Side-chain swaps in a nanobody against a Sulfodiicoccus acidiphilus protein

Target sequence: MMEDPDFKELRKFKGKVDVKGVESILQEVVSEIEMGSSVTNALIYVYSLHYSEVRSYRELFNVITKLMEKFAGKLGADNVANLIRDSLK

Starting nanobody (VHH): QVQLVESGGGLVQAGGSLRLSCAASGRTSSIIFVGWFRQAPGKEREIVGAIFLDIPIFYYADSVRGRVTISRDYAQNTVYLQMNSLKPEDTAVYYCAAGSRPIGHSGLPAESFDYWGQGTQVTVSS

In silico complex, binder last:
């Protein structure tokens, strides 16, 4: 994941986003996946609930979506979320 | 007040391809997602696939996975359904639909969509 171009792209958002708000959305996605939802269904559900914030940071959430789709199965959704959060701090 | 207009339907031979278009007008800024549904004679309306407009997350029904692609032209406010390797069982009226409300945990049922087009007929001959 650390070598992935999409993960490296997160750097352009560092210091430019509400990290607390983004983390809250990521935790909801992780919770849905851990409760048995597919990655796609979890993203669709949570993003629809928080659409105003998601569209405010659409470039960031596009990158986040790609990372969850690529790595949540391999690394676990919680680990992907933690790496994203740490990159945005 | 969102209006959706489908186009691109018609008659095609099995193995062929078609691209359907869904043009949106009106208060489109409230739309969260656009979906394509189809209904064959004597069958229930079923989802084909969907896209979230600001974050391109794509959903495809298993019956069409690998044969269809949804895309968006931001300049024309249009969503496309590209269909390849068409089979006679793909014969149906195809509907574009748009949703502006949060969905439930169970994916994208037709009840999640607030706006519907009139439909376009796709007929696949053997």
């Amino acid at each position: 994941m650390m070598e992935d171009p999409d993960f490296k792209e997160l750097r352009k958002f560092k210091g430019k986003v509400d990290v607390k708000g983004v983390e809250s959305i990521l935790q909801e996605v992780v919770s849905e996946i851990e409760m048995g939802s597919s990655v796609t269904n979890a993203l669709i559900y949570v993003y629809s609930l928080h659409y105003s914030e998601v569209r405010s940071y659409r470039e960031l959430f596009n990158v986040i979506t790609k990372l969850m789709e690529k790595f949540a199965g391999k690394l676990g959704a919680d680990n992907v979320a933690n790496l994203i959060r740490d990159s945005l701090k | 007040q969102v209006q959706l207009v489908e186009s691109g339907g018609g008659l095609v031979q099995a193995g062929g391809s078609l691209r359907l278009s869904c043009a949106a007008s009106g208060r489109t800024s409230s739309i969260i997602f656009v979906g394509w549904f189809r209904q064959a004679p004597g069958k229930e309306r079923e989802i084909v696939g969907a896209i979230f407009l600001d974050i391109p997350i794509f959903y495809y029904a298993d019956s069409v996975r690998g044969r269809v692609t949804i895309s968006r032209d931001y300049a024309q406010n249009t969503v496309y359904l590209q269909m390849n390797s068409l089979k006679p069982e793909d014969t149906a009226v195809y509907y574009c639909a748009a949703g502006s409300r949060p969905i439930g945990h169970s994916g994208l049922p037709a009840e999640s969509f607030d706006y519907w087009g009139q439909g376009t007929q796709v007929t696949v001959s053997s």

The target is the calcium binding protein SSO6904 domain-containing protein of Sulfodiicoccus acidiphilus, or possibly one domain of it. Its largely helical site offers hydrophobic and aromatic side chains (L43, I44, Y45, Y47, L49, Y51, V54) alongside polar S48 and N62 and positively charged R55 and R58. The binder reaches them mainly through its CDR2 and CDR3 loops.

Numbering is sequential along each chain and follows no antibody scheme. All structures and outcomes here are computed, and none is measured. Each mutant is made from, and compared with, the baseline, meaning the best design so far.

1. Had the binder carried F58L in CDR2, would it hold the target more firmly? Prediction: No, less firmly. Either side chain only grazes target T40. Binder I55 loses its contact with target T65, so the phenylalanine may help indirectly by supporting the loop.

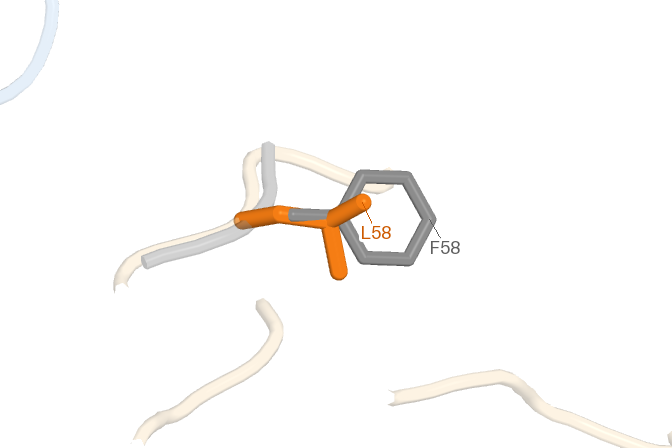
F58L, with the old side chain gray and the new one orange; target residues, blue in close-ups, are too distant to be drawn here. These views use one predicted model apiece and draw its polar contacts as dashes; only those that persist from model to model count as bonds in the text.

2. Suppose F52R in CDR2 and P102V in CDR3 are introduced. What happens to binding? Prediction: It probably weakens sharply. In the baseline, F52 brushes target S48 and P102 rests against target S48 and L49. The mutant cannot be placed reliably on the target, so its contacts offer no explanation.

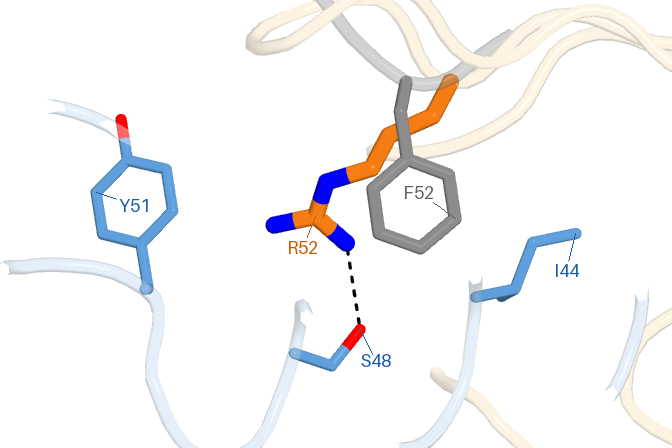
F52R with target I44, S48 and Y51.

3. Should S106P in CDR3 be considered a downgrade? Prediction: No, an upgrade. Serine makes no lasting contact, whereas proline lies against target Y45. Binder Y59 also gains target T40 and N41, and binder I103 adds packing against target S48. Proline suits aromatic faces and stiffens loops, which may outweigh the hydrogen bonds lost from binder H105 to target E32 and Y45, and from binder S29 to target R55. S106P is carried forward.

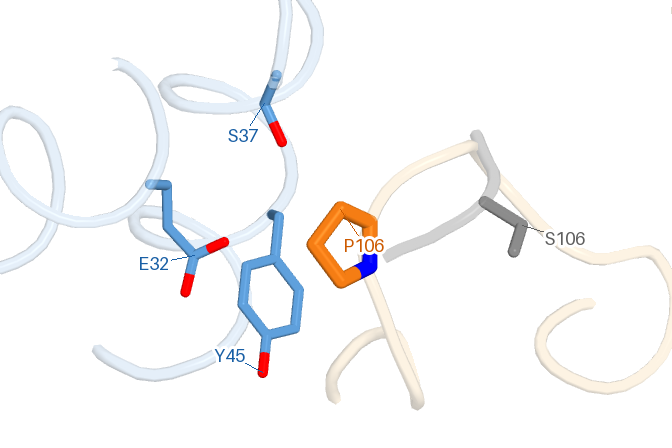
S106P with target E32, S37 and Y45.

4. Do I55V and I57L in CDR2 bring about stronger binding? Prediction: No, binding weakens. The smaller valine keeps target F61, N62 and T65 but gives up Y47, V54 and R58, while leucine retains the partners of I57. Binder F52 also loses target I44, and binder Y59 loses target T40. In this background, the loop seems to shed packing without compensation.

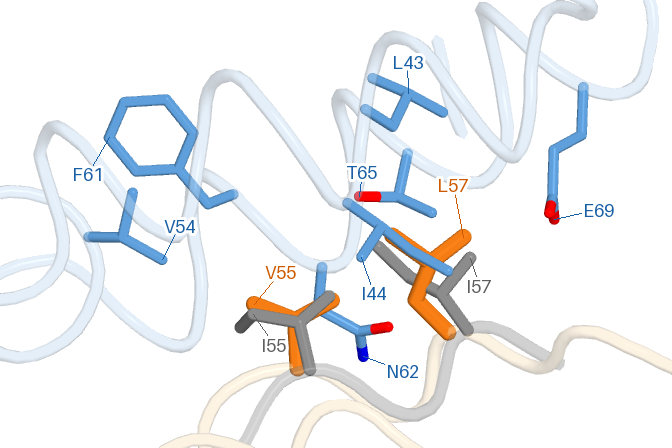
I55V and I57L with target L43, I44, V54, F61, N62 and T65.

5. Does I103W in CDR3 hurt binding? Prediction: Yes, badly. Tryptophan keeps target I44, Y45 and the backbone hydrogen bond to S48, but no longer packs against S48. Binder F52, L57's forerunner I57, and Y59 each lose a contact too, suggesting that the bulky ring unsettles CDR2.

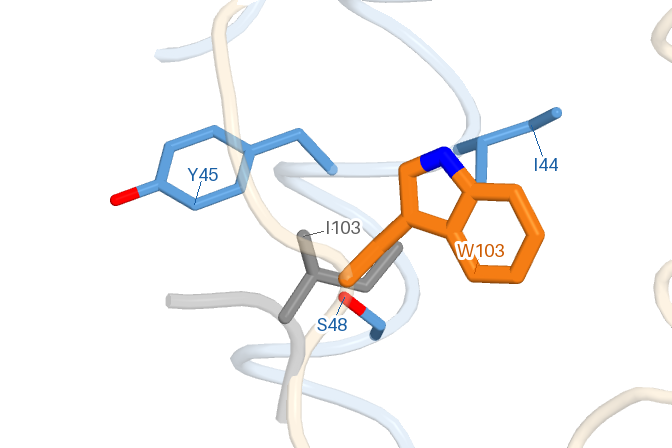
I103W with target I44, Y45 and S48.

6. Is binding enhanced by S29G in CDR1 together with F52R? Prediction: No, it is greatly diminished. S29 only skims target R55, but F52 now nestles among target I44, Y47, S48 and Y51. Neither mutant containing F52R settles into a dependable pose. A charge in this largely nonpolar patch is a plausible cause, though the swap is not tested alone.

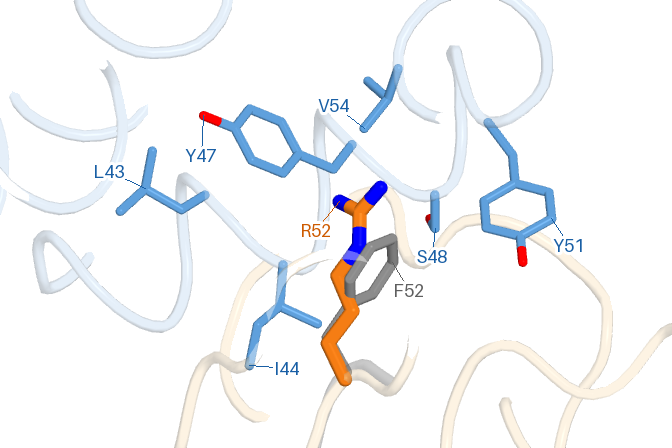
F52R, laid onto the earlier design's pose, with target I44, Y47, S48 and Y51.

7. Had the binder carried F52L and H105S, would it hold on more firmly? Prediction: Yes, more firmly. Leucine keeps target Y47 and Y51 but loses I44 and S48, and CDR3 position 105 hardly reaches target Y45 with either side chain. Binder I55 also loses target T65, so the contacts do not explain the gain. Both swaps join the baseline.

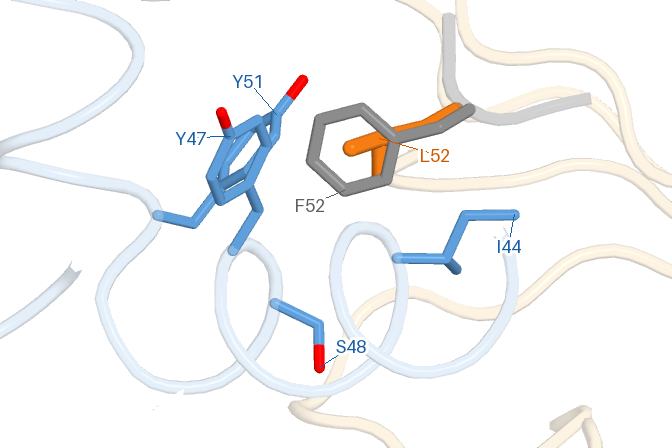
F52L with target I44, Y47, S48 and Y51.

8. Suppose I55V and I57L are introduced into this baseline. What happens to binding? Prediction: It likely improves. Valine packs only against target V54, but its backbone now hydrogen-bonds to R58 and N62. Leucine holds target L43, I44 and Y47, releasing T65. Binder L52 gains target I44 and S48, and the backbone of binder L53 bonds to target Y51. The same pair is unfavorable in mutant 4, so context matters: perhaps the smaller residue at 52 lets CDR2 settle differently. Both swaps are kept.

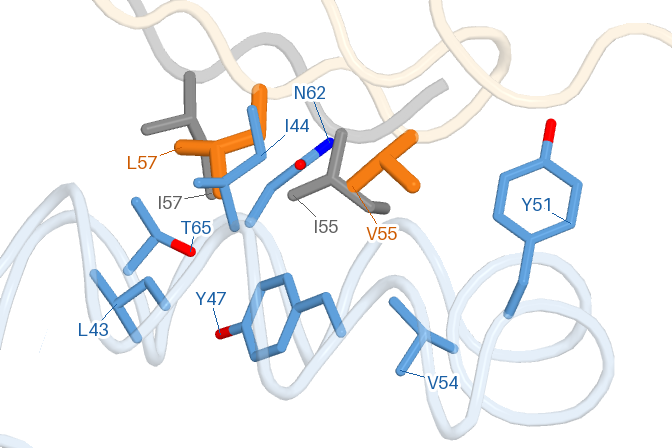
I55V and I57L with target L43, I44, Y47, Y51, V54 and N62.

9. Should D54E in CDR2 with L108F in CDR3 count as a downgrade? Prediction: Yes, a large one. The longer glutamate moves the salt bridge from target R55 to R58 and bonds to Y51 through its backbone instead of its side chain. Position 108 meets target I44 either way. Binder L52 and L53 lose their recent gains, hinting at a displaced CDR2, though either swap could be responsible.

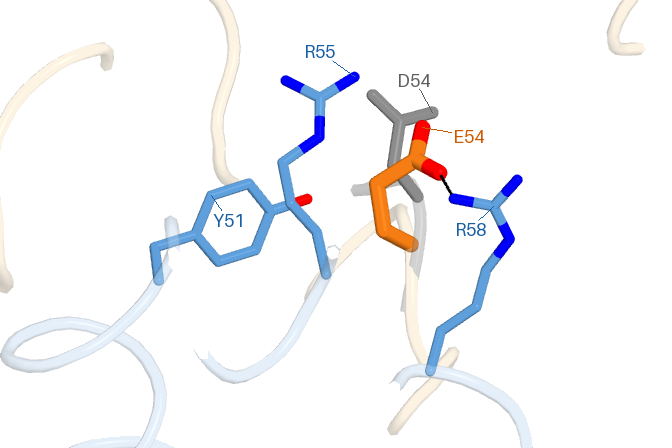
D54E with target Y51, R55 and R58.

10. Does L53Y in CDR2 bring about stronger binding? Prediction: No, binding weakens greatly. The backbone hydrogen bond to target Y51 disappears, and the new ring scarcely reaches that residue. Binder D54 trades its side-chain bond to target Y51 for a backbone one, and binder L52 loses target I44 and S48. Leucine at 53 probably matters for loop shape.

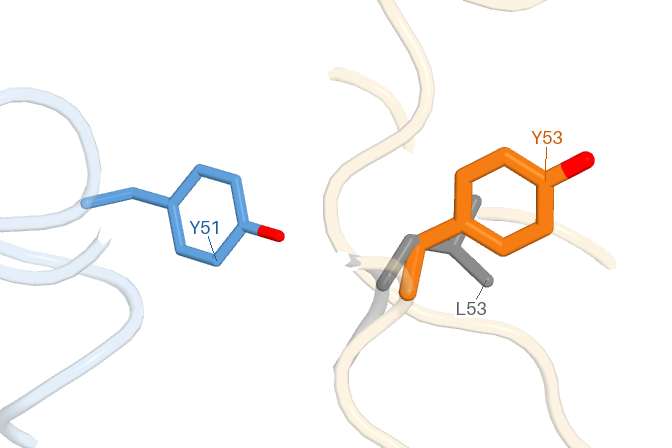
L53Y with target Y51.

11. Do L52M and S105L hurt binding? Prediction: Yes, severely. Methionine keeps target Y47 and S48 but loses I44 and Y51, while leucine at 105 finds no stable partner. Backbone hydrogen bonds from binder L53, D54 and V55 are lost as well. Flexible methionine may seat the loop less well than branched leucine, but its effect is not isolated.

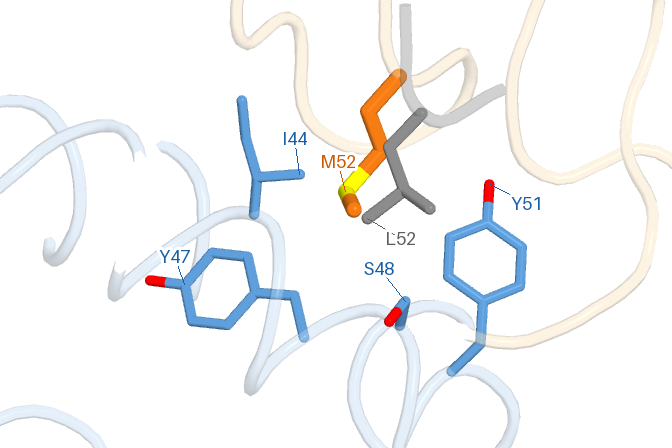
L52M with target I44, Y47, S48 and Y51.

12. Is binding enhanced by D54W and L57F? Prediction: No, it is diminished. Phenylalanine adds target T40 and T65 to leucine's contacts. Tryptophan still leans on target R55 but forfeits the salt bridge to it and the hydrogen bonds to Y51 and R58. The extra packing apparently fails to repay the lost polar interactions.

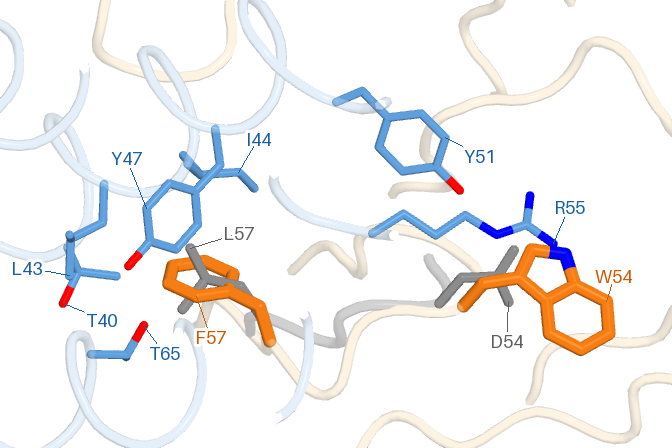
D54W and L57F with target T40, L43, I44, Y47, Y51, R55 and T65.

13. Had the binder carried L52I and L53R, would it hold on more firmly? Prediction: No, far less firmly. Isoleucine retains only target I44. Arginine lies against target Y51 without the former backbone bond, and brings its positive charge near target R55. Poorer fit and charge repulsion may both contribute.

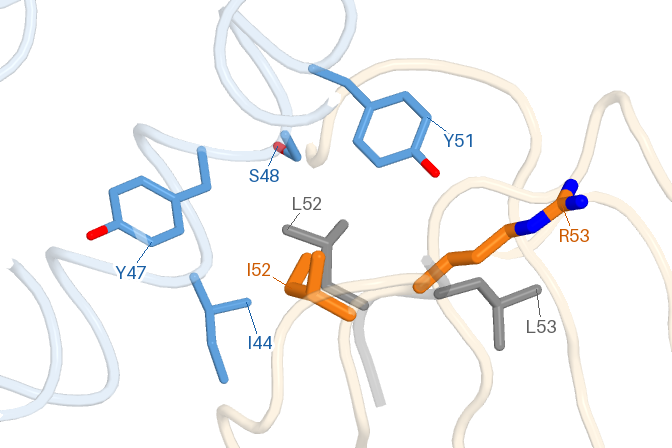
L52I and L53R with target I44, Y47, S48 and Y51.

14. Suppose V55M and I103P are introduced. What happens to binding? Prediction: It probably weakens a great deal. Methionine gains target Y47 and F61 but drops the backbone bond to R58. Proline loses target I44 and the backbone bond to S48, possibly because it has no amide hydrogen and constrains the chain. Either swap could account for the decline.

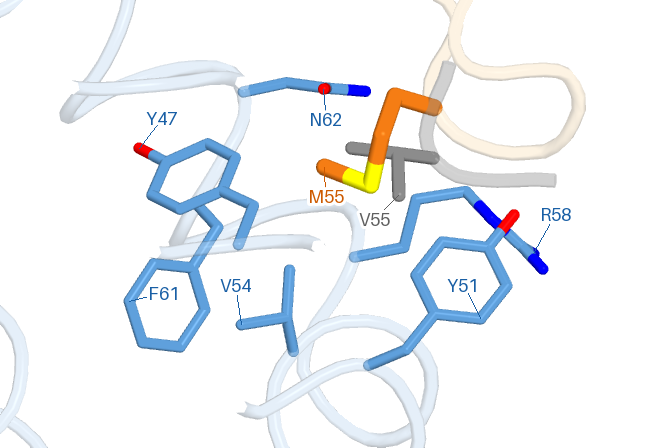
V55M with target Y47, V54, R58, F61 and N62.

15. Should P56Q in CDR2 with P102Y be considered a downgrade? Prediction: Yes, a steep one. Glutamine loses proline's glancing contact with target R58 and N62. Tyrosine keeps target S48 but exchanges L49 for Y45, and binder L52 and L53 again lose contacts. Removing two prolines may loosen the loops.

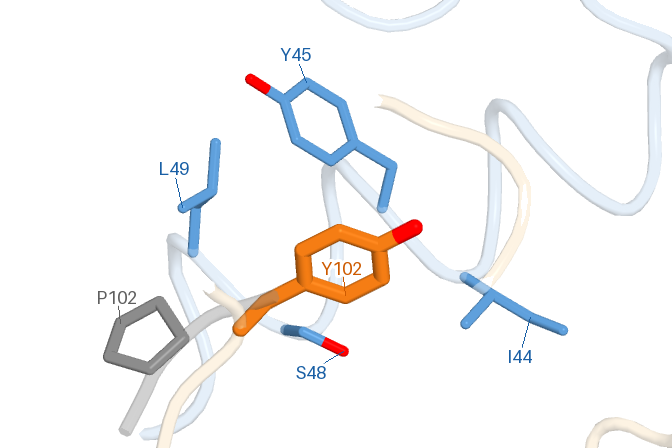
P102Y with target I44, Y45, S48 and L49.

16. Do S105L and G107M in CDR3 bring about stronger binding? Prediction: No, binding is much weaker. Position 105 still only grazes target Y45, and methionine loses glycine's faint contact with target N41. These small changes explain little. Binder L52 loses target I44 and S48, so the harm may be indirect, perhaps through an altered loop shape.

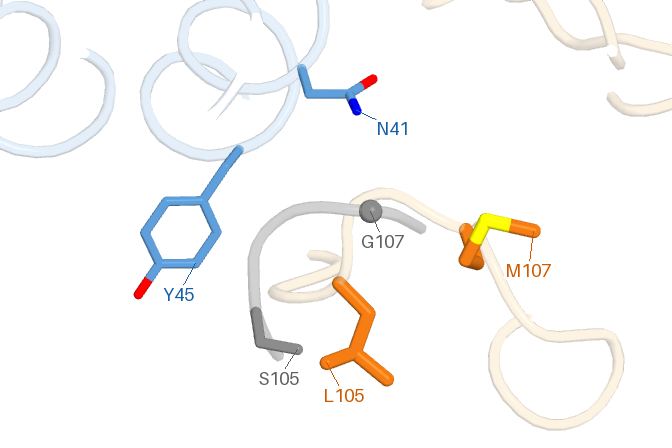
S105L and G107M with target N41 and Y45.

The best design overall is mutant 8, carrying F52L, I55V, I57L, H105S and S106P. It is predicted to bind far better than the starting nanobody, and its interface is modelled with confidence.

Final sequence: QVQLVESGGGLVQAGGSLRLSCAASGRTSSIIFVGWFRQAPGKEREIVGAILLDVPLFYYADSVRGRVTISRDYAQNTVYLQMNSLKPEDTAVYYCAAGSRPIGSPGLPAESFDYWGQGTQVTVSS

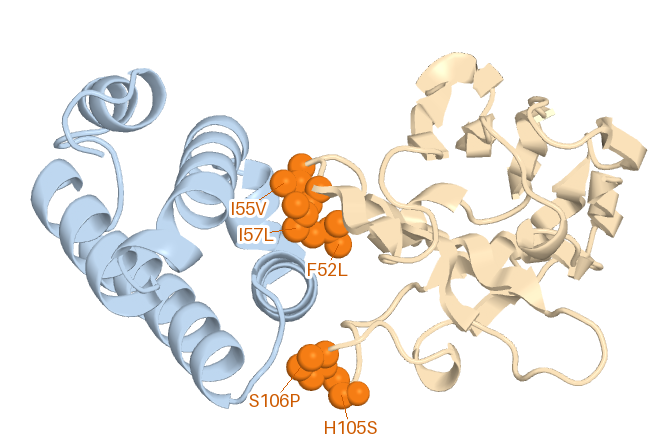
The final complex, with the target pale blue, the binder pale orange and the side chains that differ from the start as orange spheres.

In CDR2, the predictions favor modest aliphatic side chains working together: leucine at 52 among target I44, Y47, S48 and Y51, valine at 55 against target V54, and leucine at 57 against target L43, I44 and Y47. The latter two help as a pair only once F52L and H105S are present. Aspartate at 54 complements target R55 and Y51, while the backbone of binder residues 53 to 55 bonds to target Y51, R58 and N62. Binder Y59 covers target T40 and N41.

In CDR3, they favor proline at 102 on target S48 and L49, isoleucine at 103 with its backbone bond to target S48, proline at 106 on target Y45, and leucine at 108 on target I44.

The clearest swaps to avoid, each unfavorable alone, are L53Y, I103W and F58L. Paired swaps also argue, less directly, against arginine at 52 or 53, replacing binder D54, P56 or P102, and leucine at 105 or methionine at 107. Overall, a snug fit that preserves the hydrogen bonds is predicted to serve better than added bulk.